User: The target is a bacterial plasmid stabilization protein.

Target sequence: MRLQWSGKALSDLVRLHEFLAAVNKPAAARVVKSLTAATAGLIANPRIGEKREEFEPGEVRRILVGQYEMRYEIVESTVYVLRLWHTREER

Starting nanobody binder, numbered sequentially along the chain: QVQLQESGGGSVQPGGSLTLSCAASGYNSRFYNMGWFRQAPGKENEGVAAISDSGDLTTYADSVKGRFTISRDNAKDTVYLRMNSLKPEDTAIYYCASFRLGTYYGKGRTYWGQGTQVTVSS

Structure prediction before any mutation:
């Protein structure tokens, strides 16, 4: 299993980090570490996330990592991180 | 002309409460994150609290969590900081800030207010 980040997911990660880092840099660092570490779990068990049937035929799933949601797609042997949100954000 | 105007500062005893306000004008504040920063004499500027443009997300410095609450009213272009259980170490000039992160299509931007003094002393 390979892991790739979409440009939008990387932009989401930067956005989430910079908002926290404006006030609480240690918390910002911990959140980025948690989100990136969660991707190792996806490589080991890609289908642990909740399937999002509205994206079919694409196999899109989501997981929760603390107060954050990660949306990803499985295509052949690759996990593509698509988006990140805080659970309080409107999607 | 962009203006951030703080108000609500003053002197209180330890354990007291104050609410700071910051009125934004001269730009569309609804597209900006807003925050409070403070500087005590001889110390560096530190972040206190921030709230996202929509108001959905808040974050706090560890030293103020559970005591301070940030909120905003986008209809009034105003951000608030409710400060409870004030301690002498909260004594500082408090600055309102309005900030937007850079994107592929544009640079980030930060506007600062003039500051309001908060003094907590026995």
């Amino acid at each position: 299993m390979r892991l790739q980040w979409s440009g939008k997911a990387l932009s989401d990660l930067v956005r989430l980090h910079e908002f926290l880092a404006a006030v609480n840099k240690p918390a910002a660092a911990r959140v980025v570490k948690s989100l990136t570490a969660a991707t190792a779990g996806l490589i080991a068990n890609p289908r642990i996330g909740e399937k999002r049937e509205e994206f079919e035929p694409g196999e899109v799933r989501r997981i929760l990592v603390g107060q954050y949601e990660m949306r990803y797609e499985i295509v052949e042997s690759t996990v593509y991180v698509l988006r990140l949100w805080h659970t309080r954000e409107e999607r | 002309q962009v203006q951030l105007q703080e108000s609500g500062g003053g002197s209180v005893q330890p354990g007291g409460s104050l609410t700071l306000s910051c009125a934004a004008s001269g730009y569309n504040s609804r597209f900006y994150n807003m925050g409070w920063f403070r500087q005590a004499p001889g110390k560096e500027n530190e972040g206190v609290a921030a709230i996202s443009d929509s108001g959905d997300l808040t974050t706090y410095a560890d030293s103020v969590k559970g005591r301070f609450t940030i909120s905003r009213d986008n209809a009034k272009d105003t951000v608030y900081l409710r400060m409870n259980s004030l301690k002498p170490e909260d004594t500082a000039i408090y600055y309102c800030a309005s900030f937007r992160l850079g994107t592929y299509y544009g640079k980030g931007r930060t506007y600062w207010g003039q500051g309001t003094q908060v003094t907590v002393s026995s």

All structures and binding outcomes here are computed predictions, with nothing measured in an assay.

For the S52Y+S54R variant, in which direction does binding to the target change?

Expert: Upward: predicted binding improves. Both positions lie in CDR2. Y52 keeps the serine's packing against target F19, adds packing on R15 and E89, and hydrogen-bonds to R15. Where S54 had no stable contact, R54 forms a salt bridge with target E89 and a backbone hydrogen bond with E90, despite lying near the like-charged R15. Binder D56 also gains a backbone bond to target R88. The substitutions share the credit, and this variant becomes the incumbent.

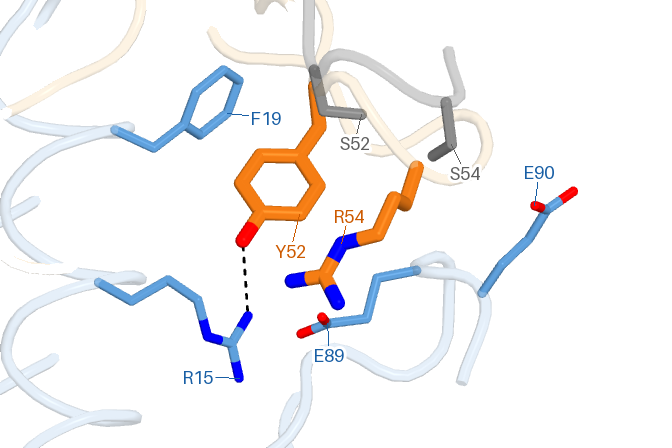
S52Y+S54R beside target R15, F19, E89 and E90, with old side chains gray, new ones orange and target residues blue. The close-ups each come from a single predicted structure, whose polar contacts are dashed; the text goes by what most predictions agree on, which may be fewer bonds.

User: Is I51L+T59L likely to make the binder stickier?

Expert: No, it is predicted to be far less sticky than the incumbent. In CDR2, T59 rests against target F19, L20 and V23, whereas L59 meets L20 and A27 in a different pose. Position 51 loses its faint touch on target F19. Either substitution could be responsible.

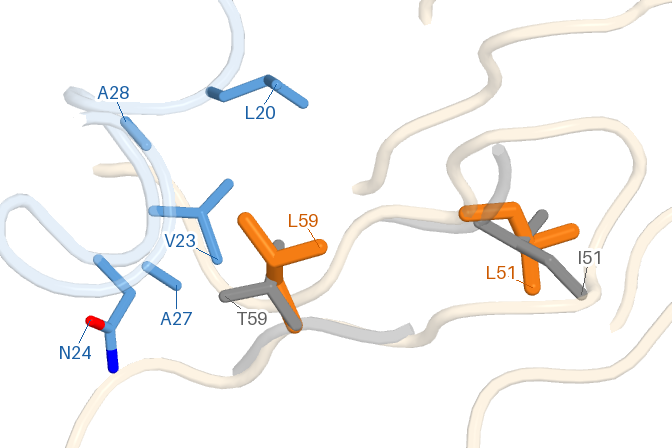
I51L+T59L near target L20, V23 and A27, with the old binder overlaid on the new pose.

User: My colleague thinks R54A binds more poorly than the incumbent. Is that true?

Expert: Yes, the prediction agrees, by a wide margin. Alanine keeps the backbone bond to target E90 but loses the salt bridge to E89, and binder D56 stops packing on target R88. The arginine side chain itself therefore seems to matter, probably because it complements this acidic loop.

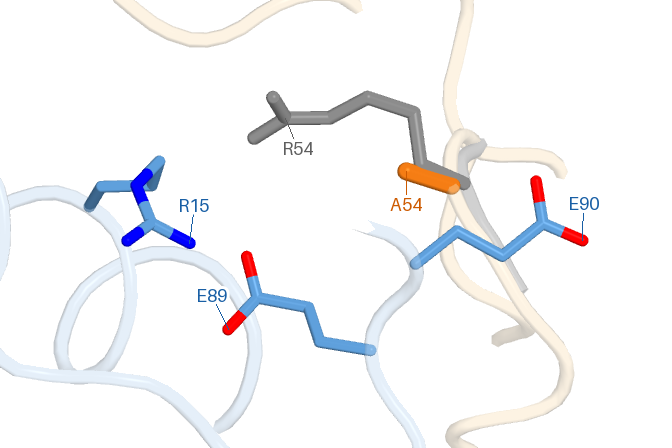
R54A beside target R15, E89 and E90.

User: Which way does binding move with Y52N+R54S?

Expert: Sharply downward in the prediction. N52 still contacts target F19 but gives up R15 and E89, while S54 holds nothing steadily. Binder D56 trades its backbone bond with target R88 for a bond to the E90 backbone. The shorter side chains apparently cannot span the helix and the acidic loop.

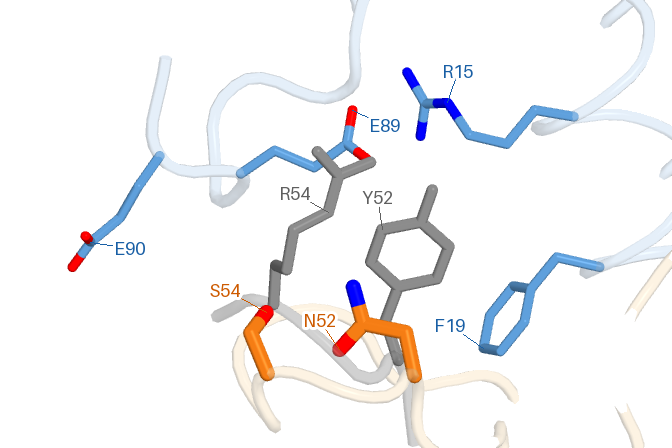
Y52N+R54S beside target R15, F19, E89 and E90.

User: Would N33H make the binder stickier?

Expert: Yes, it is predicted to be stickier, and it becomes the incumbent. This CDR1 position packs against target F19 as either asparagine or histidine. A ring might suit that aromatic neighbor, but the contacts do not explain the gain: the only other change of note is that binder D56 stops packing on target R88.

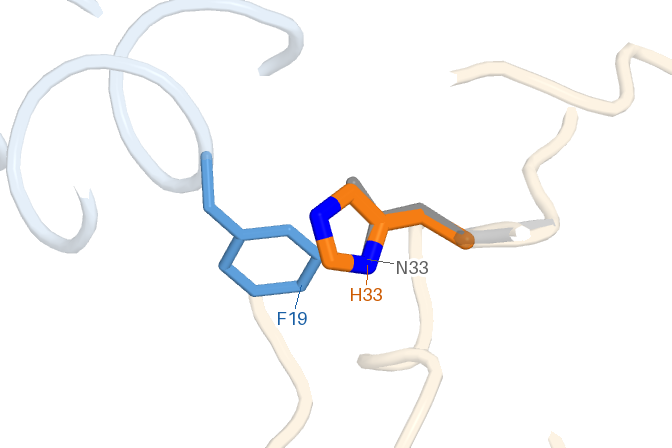
N33H beside target F19.

User: Is my colleague justified in expecting poorer binding from Y52S+L57F?

Expert: Yes, modelled binding is much weaker. In CDR2, F57 keeps the leucine's contacts with target F19 and H86 and adds E89. However, S52 loses target R15 and only grazes F19. Binder R54 and D56 also lose their backbone bonds to target E90 and R88, along with a D56 salt bridge to R88. Losing the tyrosine may loosen the whole loop, though this pair cannot isolate that effect.

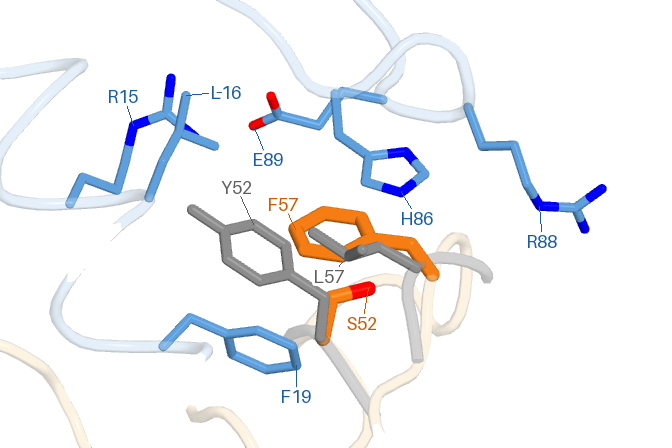
Y52S+L57F among target R15, F19, H86 and E89.

User: What is the direction of change for Y52M+R54G+Y104L?

Expert: Predicted binding deteriorates steeply. Y52 engages target R15 and F19, R54 bonds to the E90 backbone, and Y104 in CDR3 lies against R15. None of their replacements keeps a lasting contact, and the pose shifts. The blame cannot be divided among them.

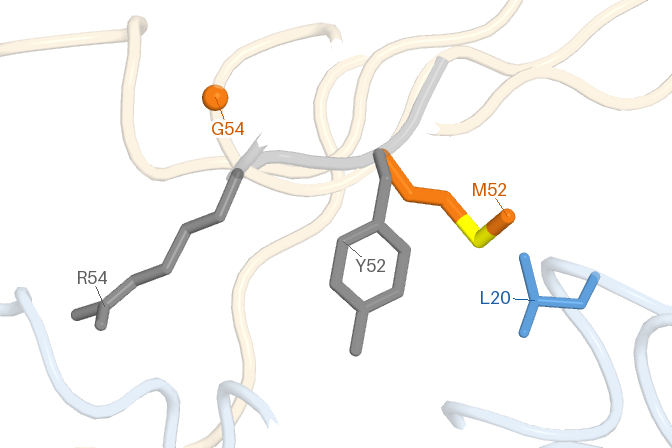
Y52M+R54G from this variant near target L20, with the old binder overlaid on the new pose.

User: Is Y52N+R54L+L57F likely to be stickier?

Expert: No, it is expected to be far less sticky. No reliable binding arrangement emerges, so the new contacts cannot be interpreted. The variant removes both Y52, which engages target R15 and F19, and R54, which pairs with E90, so it says little about F57 itself.

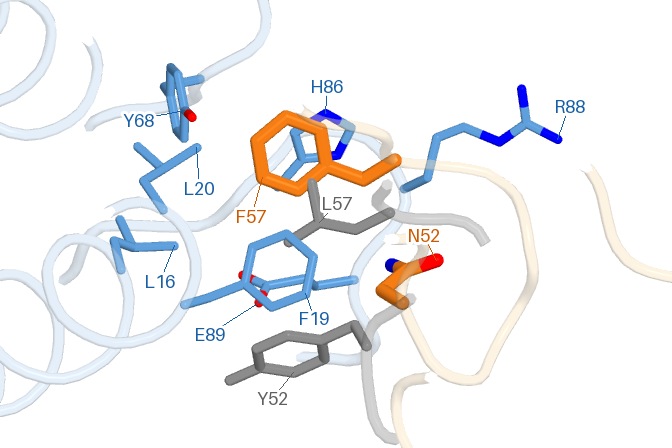
Y52N+L57F from this variant near target L16, F19, H86 and E89.

User: My colleague suspects Y104G binds more poorly. What is your view?

Expert: The prediction sides with your colleague. Y104 packs against target R15, while G104 merely brushes R83 and W85 in a different pose. In this incumbent, the tyrosine may help set the binder's orientation.

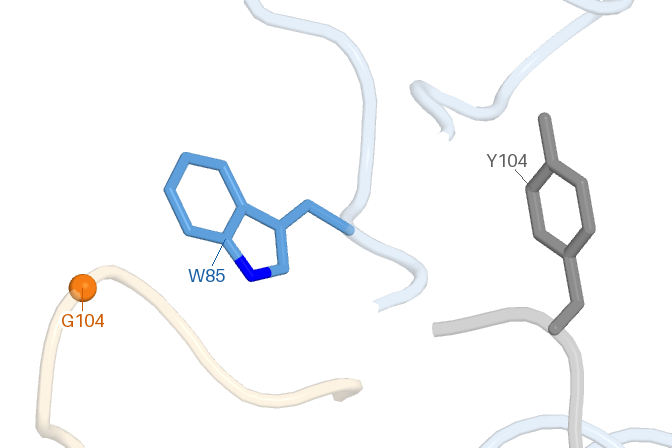
Y104G near target W85, with the old binder overlaid on the new pose.

User: Does binding go up or down with R54P+Y104F?

Expert: Far down, as computed. The binder docks differently: P54 meets target Q67 instead of E90, and F104 leaves R15 for F55, R71 and W85. Proline has neither a positive charge nor a backbone NH, which could disrupt the loop pairing, but its effect is not separated from that of Y104F.

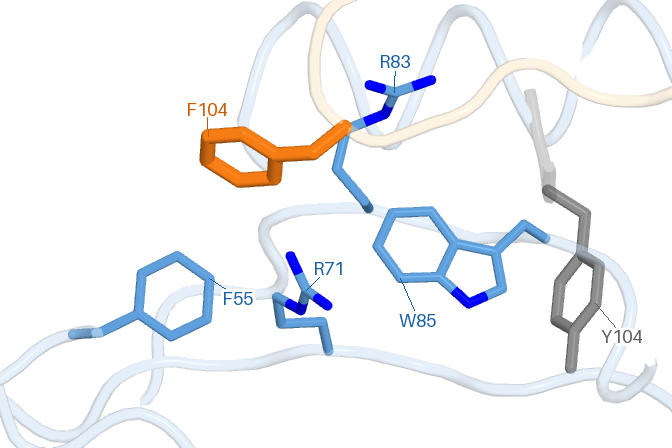
Y104F from this variant near target F55, R71 and W85, with the old binder overlaid on the new pose.

User: Might R54H+L57Q+T59I make the binder stickier?

Expert: No, it is predicted to be less sticky, with an altered pose. H54 loses the bond to target E90, and Q57 exchanges packing on F19 and H86 for a glancing contact with Q67. I59 retains target L20 and V23 but swaps F19 for A27. Polar glutamine plausibly suits the aromatic patch less well than leucine, though all of CDR2's changes could contribute.

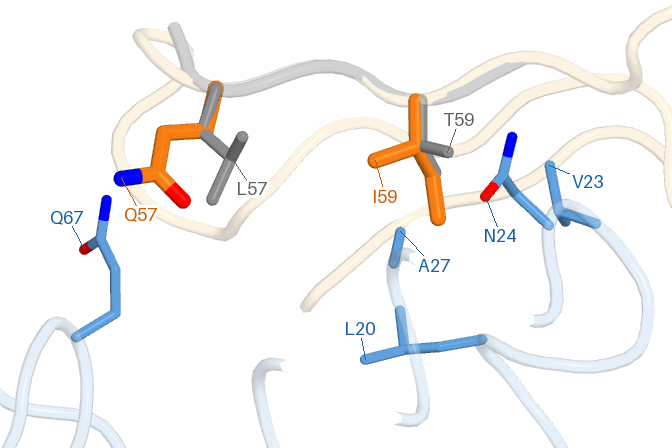
R54H+L57Q+T59I near target L20, V23, A27 and Q67, with the old binder overlaid on the new pose.

User: Does D56I bind more poorly, as my colleague believes?

Expert: Yes, much more poorly in the prediction. D56 in CDR2 holds target R88 through a salt bridge and a backbone hydrogen bond. Isoleucine packs against R88 but makes neither bond. This single substitution suggests that nonpolar contact cannot replace charge pairing here.

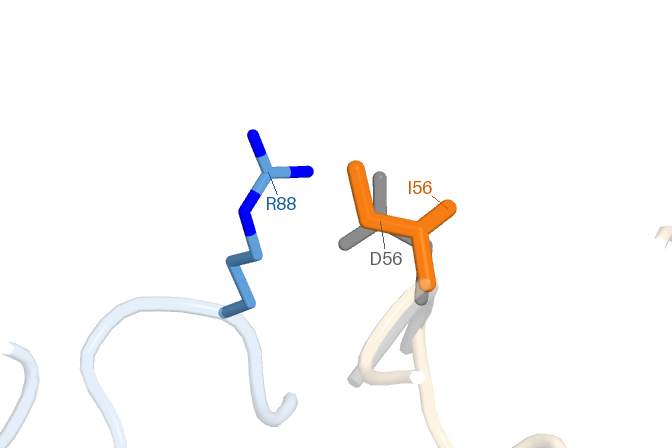
D56I beside target R88.

User: How does binding change with Y52W+L101R?

Expert: It is predicted to deteriorate greatly. W52 packs broadly against target R15, L16, F19 and E89, but lacks the tyrosine's hydrogen bond to R15. In CDR3, L101 rests on target E18, which R101 hardly reaches despite its opposite charge. A larger ring and a potential charge pair do not pay off together.

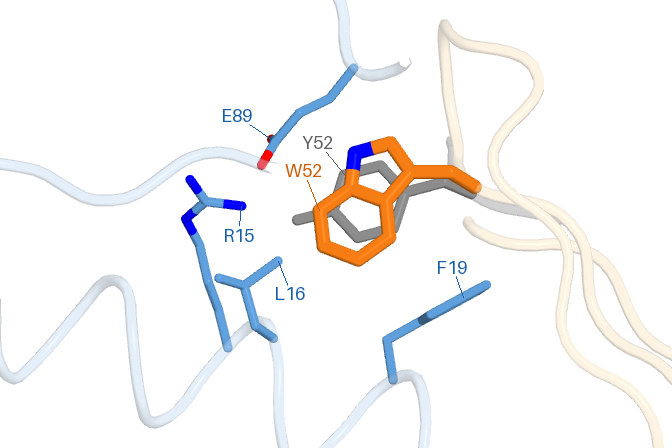
Y52W from this variant beside target R15, L16, F19 and E89.

User: Is R54N+T103V likely to increase stickiness?

Expert: No, a large decrease is expected. T103 in CDR3 hydrogen-bonds to target E18 through both backbone and side chain; valine, lacking the hydroxyl, keeps only the packing on V14. N54 scarcely contacts target E90, and binder D56 loses its bonds to R88 and sits near the like-charged E90. A new bond from binder Y52 to target E89 evidently does not compensate.

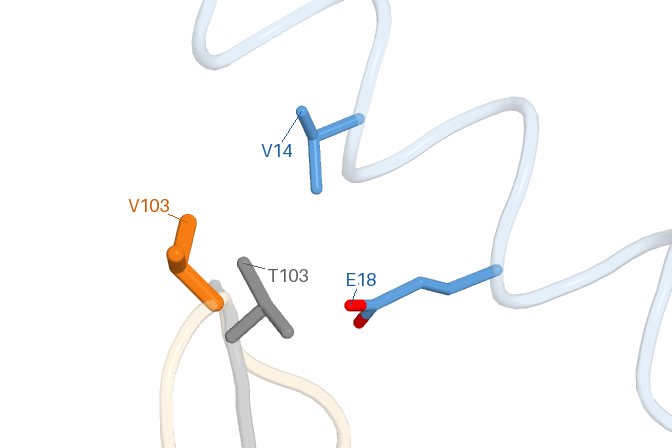
T103V from this variant beside target V14 and E18.

User: My colleague expects weaker binding from Y52S+Y104V. Do you agree?

Expert: Yes, predicted binding is far weaker. Both tyrosines contact target R15, and neither replacement does, although S52 stays against F19. Binder R54 gains a salt bridge with target E90 but loses its backbone bond there, and D56 releases R88. As with Y52S+L57F, the loop pairing rearranges when position 52 shrinks.

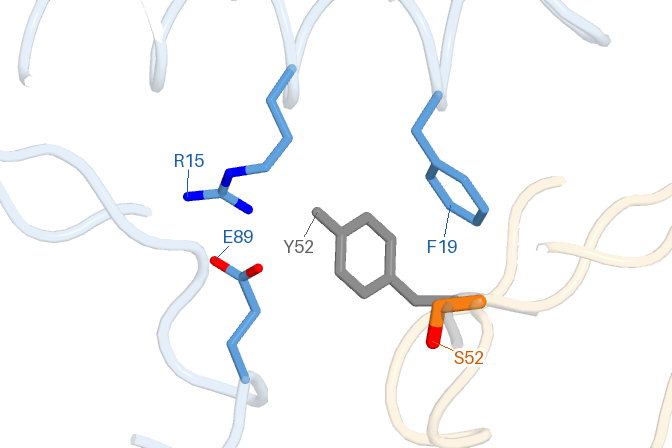
Y52S from this variant beside target R15, F19 and E89.

User: In which direction does Y52S+L101A+Y104F take binding?

Expert: Strongly downward, by prediction. S52 retains only target F19, while A101 and F104 lose their respective contacts with E18 and R15. Binder R54 again loses its backbone bond, and D56 moves from target R88 to E90, bringing negative charges together. The repeated pattern suggests that Y52 helps align CDR2.

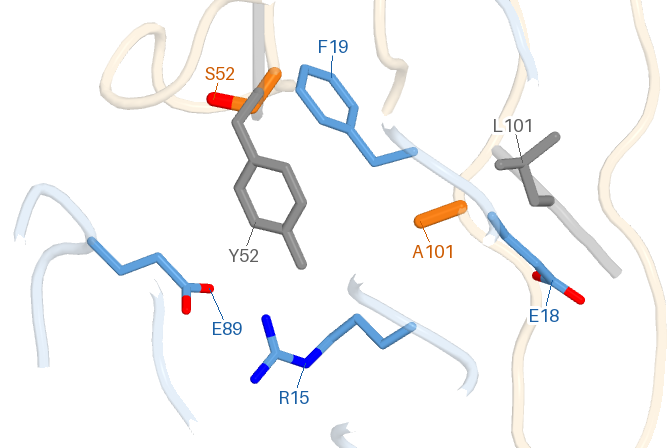
Y52S+L101A from this variant beside target R15, E18, F19 and E89.

User: Would H33N+L57F+Y104G be stickier?

Expert: Yes, it is predicted to be stickier, and it becomes the incumbent. F57 keeps the leucine's target F19 and H86 and extends to L16, L20 and E89. N33 still packs on target F19, G104 gives up R15, and binder D56 regains packing on R88.

The phenylalanine plausibly fills this largely hydrophobic patch better, and unlike the earlier F57 variants, this one retains Y52. Still, no variant tests L57F alone. Y104G by itself lowered predicted binding, so its effect appears to be outweighed or altered here.

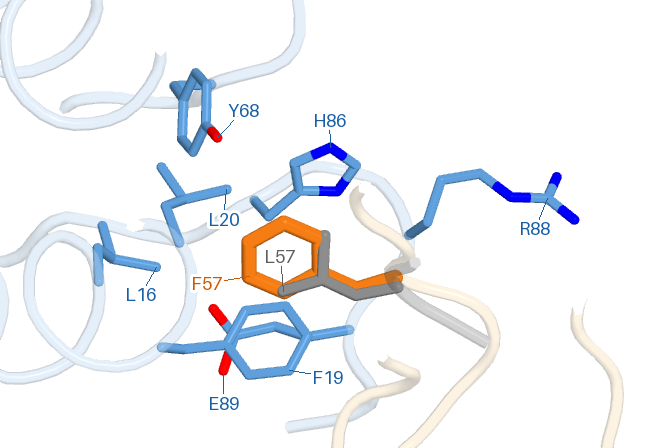
L57F from this variant among target L16, F19, L20, H86 and E89.

User: Is it true, as my colleague thinks, that G55M binds more poorly?

Expert: Yes, modelled binding falls a long way. G55 in CDR2 lies lightly against target R88, E89 and E90, whereas M55 has no sustained contact and the pose changes. Glycine probably allows a tight turn or close approach that methionine prevents.

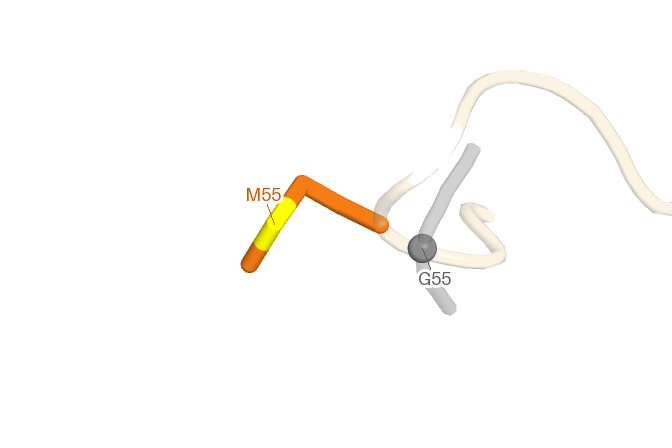
G55M, with the old binder overlaid on the new pose and no target residue near enough to draw.

User: Which design is best overall, and what does this target want from a binder?

Expert: The best carries S52Y+S54R+L57F+Y104G relative to the start, with position 33 back to asparagine. It is predicted to bind far better than the starting nanobody, through a confidently modelled interface.

Final sequence: QVQLQESGGGSVQPGGSLTLSCAASGYNSRFYNMGWFRQAPGKENEGVAAIYDRGDFTTYADSVKGRFTISRDNAKDTVYLRMNSLKPEDTAIYYCASFRLGTGYGKGRTYWGQGTQVTVSS

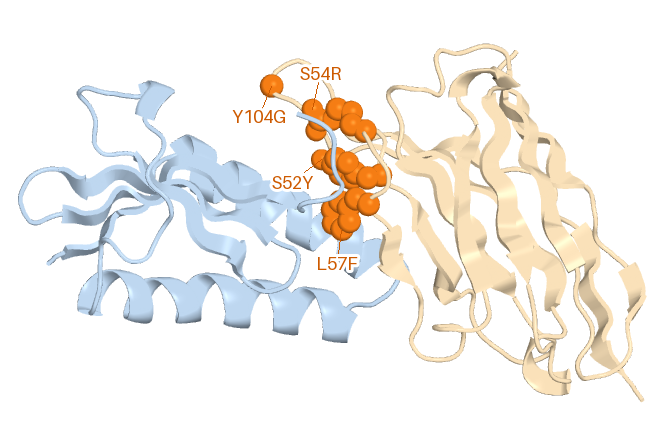
The final complex, with the target pale blue, the binder pale orange and side chains that differ from the start as orange spheres.

The predictions favor enclosing target F19 with binder N33, A50, Y52, F57, T59 and F99. Tyrosine suits position 52, combining ring packing with a hydrogen bond to target R15. Position 57 appears to want a hydrophobic side chain, with phenylalanine reaching target L16 and L20. At the edges, binder L101 packs on target R15 and E18, while framework Y60 and D62 hydrogen-bond to N24.

Against the target's R88–E90 loop, the predictions favor arginine at 54, glycine at 55 and aspartate at 56, which together allow backbone pairing and salt bridges to E89 and R88. They disfavor removing either charge or adding bulk at 55. Every variant replacing Y52 also fares much worse, though always alongside other substitutions. Binder positions 33 and 104 seem to depend on context, so they are best judged in combination with the rest of the interface.